Redesigning a minibinder against a Devosia response regulatory domain

The target is a response regulatory domain-containing protein from unclassified Devosia.

Target sequence: MTTLAGKHILVLEDEYLLAMEVVDALEELGAVVVGPAHRIDVALGLLDGSRMDAALLDVNIGGLPSTPVAKRLQDLGIPIVYATGYGVQADVAPGSAIIDKPYTLEQMSAALFTAINGR

Starting binder: EVDLDDFVEFVEEMEEKLEGFEEILSKDFSDKNKKKVRVFKKVLKKMMRLLKELQEGDGDEEDREELEKKLKSYGDFLSDFLDHLKENIAKQ

A model of the two together, with the target as the first chain:
Amino acid sequence: MTTLAGKHILVLEDEYLLAMEVVDALEELGAVVVGPAHRIDVALGLLDGSRMDAALLDVNIGGLPSTPVAKRLQDLGIPIVYATGYGVQADVAPGSAIIDKPYTLEQMSAALFTAINGR
Amino acid sequence: EVDLDDFVEFVEEMEEKLEGFEEILSKDFSDKNKKKVRVFKKVLKKMMRLLKELQEGDGDEEDREELEKKLKSYGDFLSDFLDHLKENIAKQ
């Protein structure tokens, strides 16, 4: 089975319940969660000093697009998995993986594994 | 860098705030608010375990830095979650 052992993964998610479900699942797979962040400014602050292997970004955070975080991650060469709840195309980084909400933890972990290792 | 006493005081403050919320929420039958309080408790318990590990730790510098980063992240998360809970309860 694929694992995320030792991988540093940023989680940007504004729903507190889902954020902690994701954290628990990632930690169970051996990942180190960066954050979790529920606001764009918090996520940006974490990028200044933390090494990251991948990021799971909700497309919208509190009604605002997560684009500023995504641009910084692209500049750092960090792969992104986007989560979207609208089914409508969001302004996402080219070549990024997209998963639809509601997603299973297996879908989330597989997308992150592929993003880290498929590049 | 990080002062352990600051984390201890933060956890004690959060425990007191949680007790207040549980009293108020005894009047609120929303499943969503009850789930939020349960998640708050879970994060607080995670912080308490990490704090105890840091206080008792004889690990190396990298292990201590990792624990401190996790504590700071959960602390920031709880602070904002507390504000979110206050807003939701005040709207009732």

Every structure here is predicted, and each outcome comes from comparing modelled interfaces rather than from measurement.

We begin with K42R and F77A, and computed binding drops sharply. In the starting design, Lys42 on the binder's second helix forms a salt bridge with target Asp24, while Phe77 on the third rests against target Tyr16, Ala19, Met20 and Pro36. The variant has no reliable placement. Arginine keeps the charge, so the lost ring is the likelier cause, though the two are not separated.

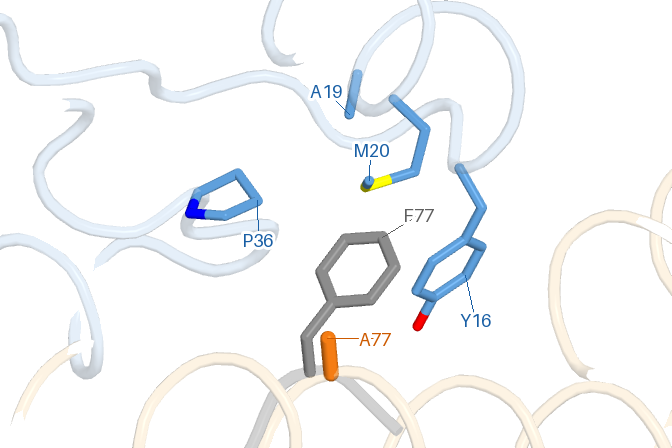
F77A laid onto the earlier pose near target Tyr16, Ala19, Met20 and Pro36, with the old side chain gray, the new orange and the target blue. Dashes in these pictures mark polar contacts in a single prediction; the text goes by what most predictions agree on, which may be fewer bonds.

A variant with K46S, S73G and F81Y also underperforms badly in silico, and its docking is uncertain. Binder Lys46, on the second helix, normally lies across target Met20 and pairs with Asp24 and Glu27; serine lacks both the reach and the charge. On the binder's third helix, Ser73's contact with target Gly35 and Phe81's with Tyr16 are also at stake.

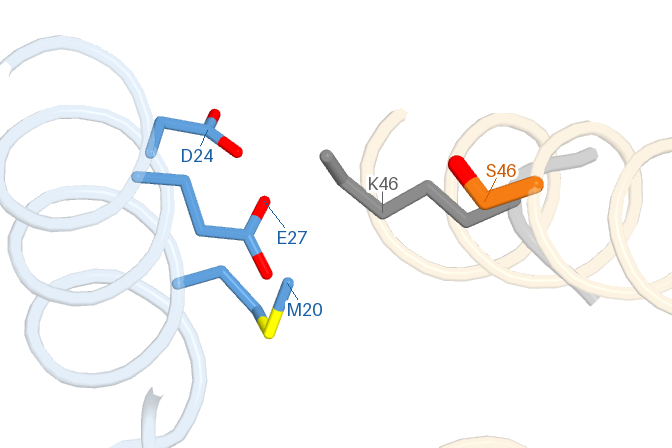
K46S laid onto the earlier pose, with target Met20, Asp24 and Glu27.

With V8A, F81L and H84F, computed binding is essentially unchanged. Binder position 8, on the first helix, stays clear of the target. Leu81 packs against target Tyr16 as phenylalanine did, suggesting a ring is dispensable there, while Phe84 only grazes the tyrosine that His84 leaned on. The starting design remains the incumbent.

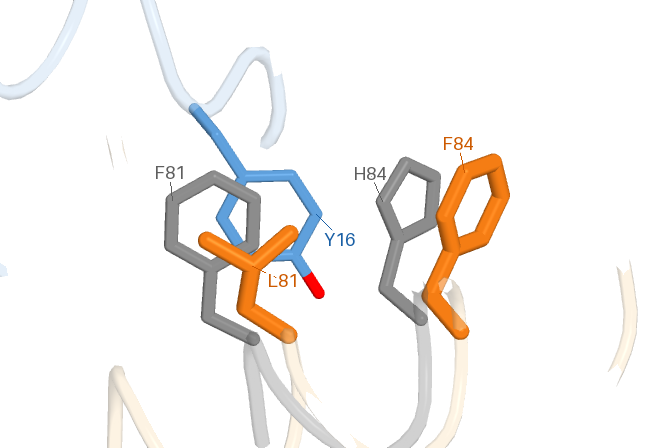
F81L and H84F beside target Tyr16.

V39A, E66H and H84F together also tie with the incumbent in silico. Shortening Val39, on the binder's second helix, gives up target Leu17 but keeps Met20. His66, on the third helix, meets target Asp48 and Gly49, and Phe84 stays on Tyr16. The whole binder shifts, apparently trading old contacts for comparable ones.

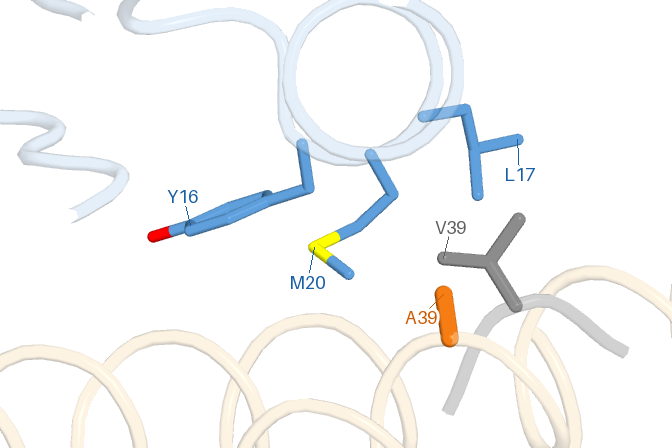
V39A with target Tyr16, Leu17 and Met20.

Combine V39A and E66H with F77M instead, and computed binding goes down. No dependable pose emerges. Since the first two mutations were just tolerated, flexible methionine may be a poor substitute for binder Phe77 in this setting, although H84F is also absent.

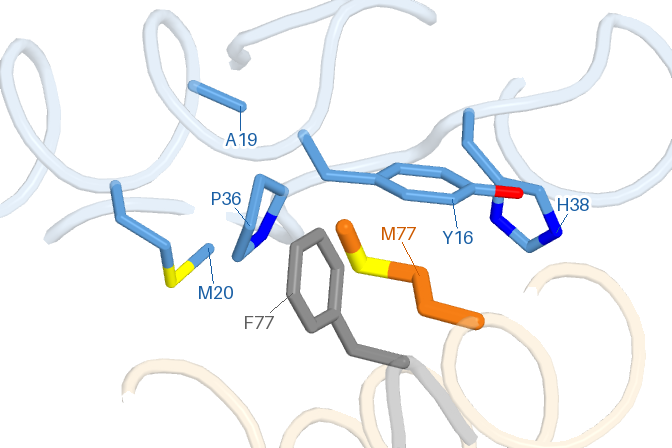
F77M with target Tyr16, Ala19, Met20, Pro36 and His38.

D80H alone underperforms the incumbent in silico. Asp80, on the binder's third helix, hydrogen-bonds to target His38 and the Tyr16 backbone and forms a salt bridge with Arg39. Histidine keeps those hydrogen bonds but offers Arg39 only another hydrogen bond, so the missing negative charge probably explains the decline.

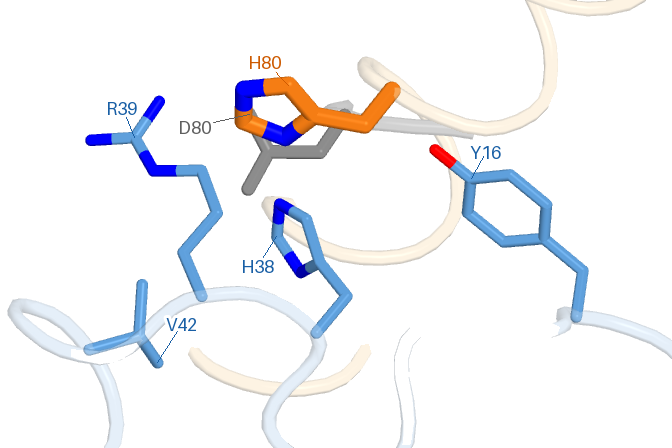
D80H with target Tyr16, His38, Arg39 and Val42.

For K42I, D80E and F81Y, computed binding falls steeply, leaving no trustworthy pose. Isoleucine cannot pair with target Asp24, and glutamate, though still acidic, may be too long to fit against target His38 and Arg39. We cannot apportion the loss among the three.

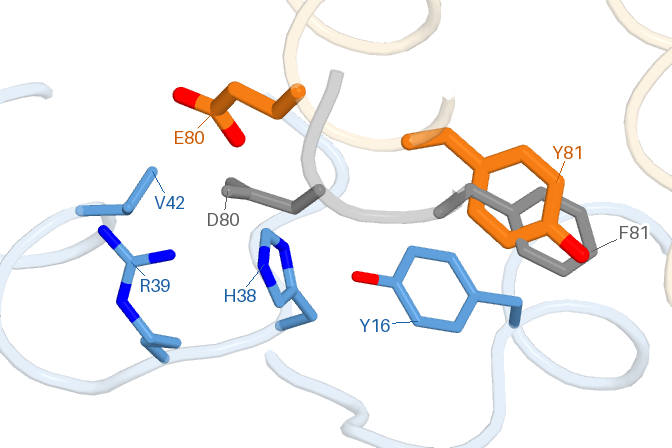
D80E and F81Y with target Tyr16, His38, Arg39 and Val42.

The pair K70N and F81L outperforms the incumbent in silico and replaces it. Lys70, on the binder's third helix, had no lasting contact, whereas asparagine hydrogen-bonds to the backbone of target Val33 and Gly35. Its short amide suits the exposed backbone where a strand ends. Leu81 preserves the packing on target Tyr16, so Asn70 is the likelier contributor, though it is never tested alone.

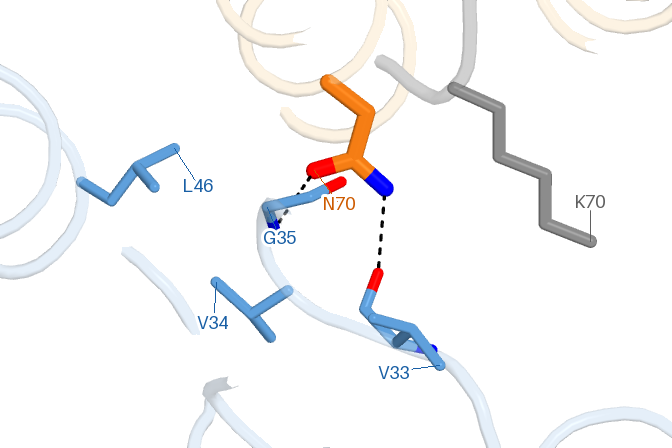
K70N with target Val33, Val34, Gly35 and Leu46.

Adding D63N and L81P sends computed binding far down, and the placement becomes unreliable. Binder Asp63 gives up the charge that paired with target Arg51. Proline removes the leucine from target Tyr16 and probably distorts the binder's third helix, since it cannot donate a backbone hydrogen bond.

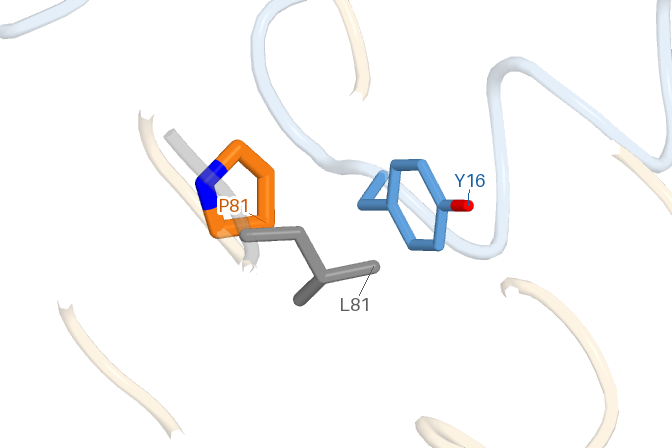
L81P beside target Tyr16.

L81Y by itself leaves computed binding about level, and leucine is retained. Tyrosine still packs on target Tyr16, although binder His84 loses its hydrogen bond to that residue. This suggests that tyrosine at 81 was not the main problem in the earlier variants containing it.

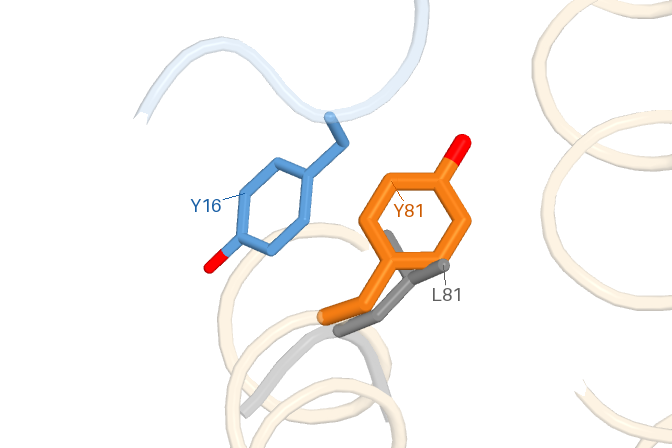
L81Y beside target Tyr16.

The variant with E66D, Y74F and D80L underperforms heavily in silico and has no convincing pose. All three sit on the binder's third helix. Aspartate shortens the side chain that reached target His8 and Arg51, and phenylalanine strips the hydroxyl from the ring lying on target Met20 and Pro36. Leucine forfeits both the hydrogen bond to target His38 and the salt bridge to Arg39, a plausible cost given D80H.

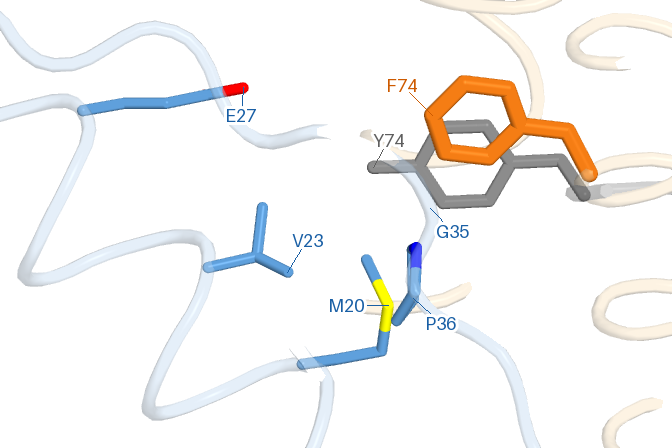
Y74F with target Met20, Val23, Glu27, Gly35 and Pro36.

Computed binding likewise plunges with E62K, K69W and S73V, again on the third helix. The pose is unresolved, so we reason from the incumbent. Binder Glu62 paired with target Arg51, which lysine should repel. Binder Lys69 and Ser73 hydrogen-bonded to the target backbone at Asp48 and Pro36, respectively. Tryptophan may crowd this area, and valine has no hydroxyl to offer.

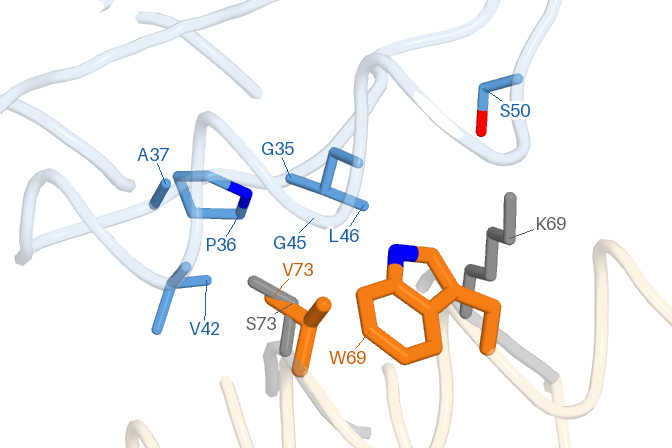
S73V and K69W with target Gly35, Pro36, Ala37, Val42, Gly45, Leu46 and Ser50.

With K36Y alone, computed binding goes up, and this variant becomes the incumbent. Lys36, on the binder's second helix, had ceased to make steady contact. Tyrosine packs against target Tyr16 and Leu17, presumably covering these hydrophobic side chains better than a flexible, charged lysine can.

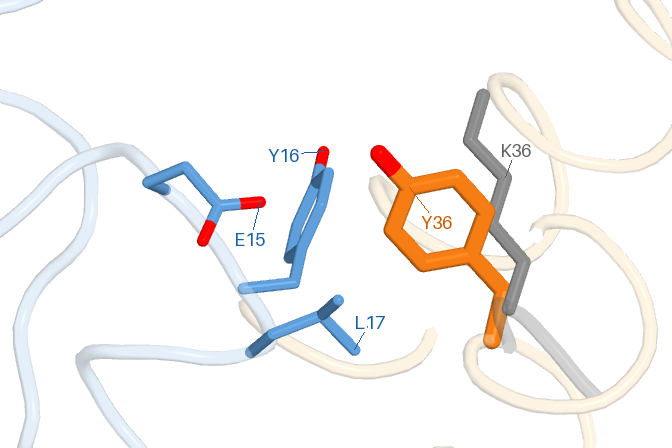
K36Y with target Glu15, Tyr16 and Leu17.

Next come K35L, Y36W and F77L, which underperform in silico. On the binder's second helix, Leu35 scarcely reaches target Leu17, which lysine packed against, and Trp36 keeps only Tyr16. Binder Leu77 holds target Tyr16 and His38 but lets go of Ala19, Met20 and Pro36. Thinner packing overall may account for the result.

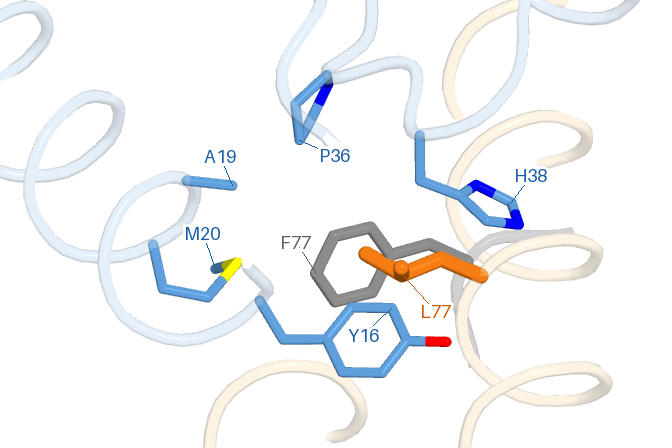
F77L with target Tyr16, Ala19, Met20, Pro36 and His38.

K69G, D76A and F77M together raise computed binding, and all three carry forward. Yet binder Gly69 surrenders the hydrogen bond to target Asp48, Ala76 only brushes target Val42 where aspartate packed, and Met77 keeps just Tyr16 and His38. Meanwhile, binder Asn70 settles against target Gly35 and His84 regains its hydrogen bond to Tyr16. Smaller side chains may let the third helix seat better, but the contacts do not clearly explain the gain. Recall that F77M accompanied a decline earlier, so context seems to matter.

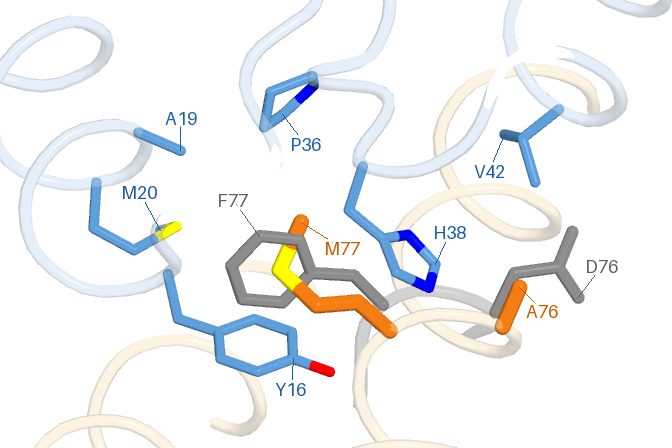
F77M and D76A with target Tyr16, Ala19, Met20, Pro36, His38 and Val42.

A variant carrying V39I, G69V and Y74Q underperforms by a wide margin in silico. Binder Ile39 adds target Met20 to its contacts, and Val69 packs on target Leu46. Binder Gln74 exchanges ring packing on target Met20 and Pro36 for backbone hydrogen bonds to Gly35 and Pro36. Binder Lys46, however, leaves target Met20, Asp24 and Glu27, and the new contacts apparently cannot compensate.

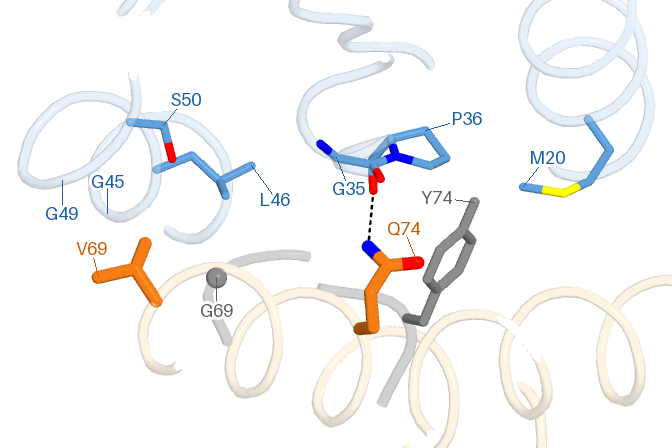
Y74Q and G69V with target Met20, Gly35, Pro36, Gly45, Leu46, Gly49 and Ser50.

E56A, E66H and K72V give us a variant that outperforms the incumbent in silico and succeeds it. Binder positions 56 and 72, on the second and third helices, make no steady contact before or after. His66 trades glutamate's bonds to target His8 and Arg51 for packing on the strand residues Val32 and Val34, and binder Glu62 and Asp63 release Arg51 too. A ring against these valines may be worth more than exposed salt bridges, though E66H is not isolated and brought no gain in earlier combinations.

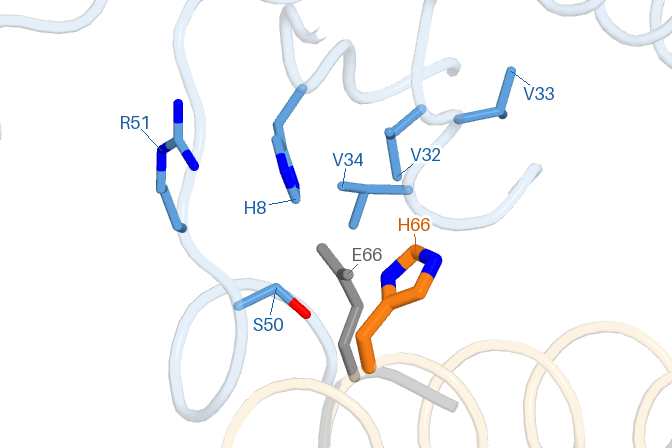
E66H with target His8, Val32, Val33, Val34, Ser50 and Arg51.

With K42G, G69I and A76R, computed binding goes down sharply. Binder Gly42 loses the salt bridge to target Asp24 and most of the packing on Met20, and glycine may also loosen the helix. Binder Ile69 meets target Leu46, but His66 slips off Val34. Binder Arg76, like alanine, hardly engages target His38 or Val42.

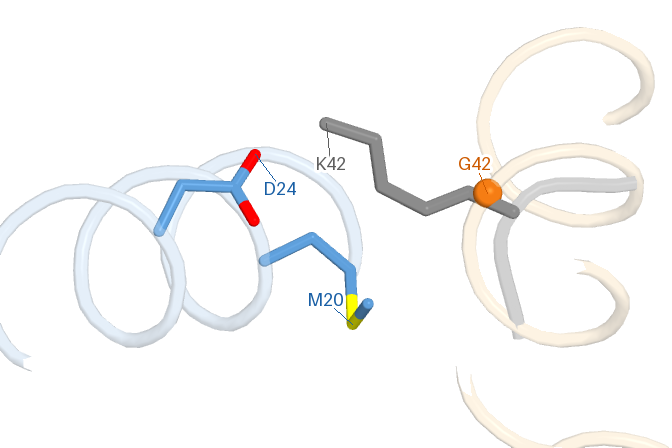
K42G with target Met20 and Asp24.

The best design therefore carries K36Y, E56A, E66H, K69G, K70N, K72V, D76A, F77M and F81L. It far outperforms the start in silico, with a confidently predicted interface.

Final binder: EVDLDDFVEFVEEMEEKLEGFEEILSKDFSDKNKKYVRVFKKVLKKMMRLLKELQAGDGDEEDREHLEGNLVSYGAMLSDLLDHLKENIAKQ

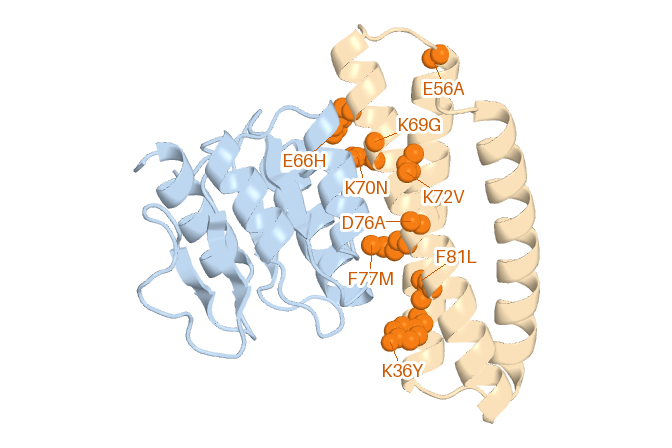
The final complex, with the target pale blue, the binder pale orange and side chains that differ from the start as orange spheres.

So what does this target want? The predictions favor hydrophobic cover over its Tyr16, Leu17 and Met20, supplied by binder Val39, Val43, Tyr74, Met77 and Leu81, with His84 hydrogen-bonding to Tyr16. Position 81 accepts leucine or an aromatic ring. Tyrosine at 36 helps when introduced, though its contacts do not persist in the final model.

Around that patch, they favor binder lysines at 42 and 46 facing target Asp24 and Glu27, and aspartate at 80 facing target His38 and Arg39. Further along, binder Asn70 and Ser73 provide short polar groups for the target backbone between Val33 and Pro36, while His66 covers target Val32 and Val34.

The clearest thing to avoid is losing the charge at binder position 80. With less certainty, because these mutations came in groups, the predictions also disfavor replacing binder Lys42, Lys46, Ser73 or Tyr74, shrinking 77 to alanine, putting bulky hydrophobic residues at 69, and introducing proline into the third helix.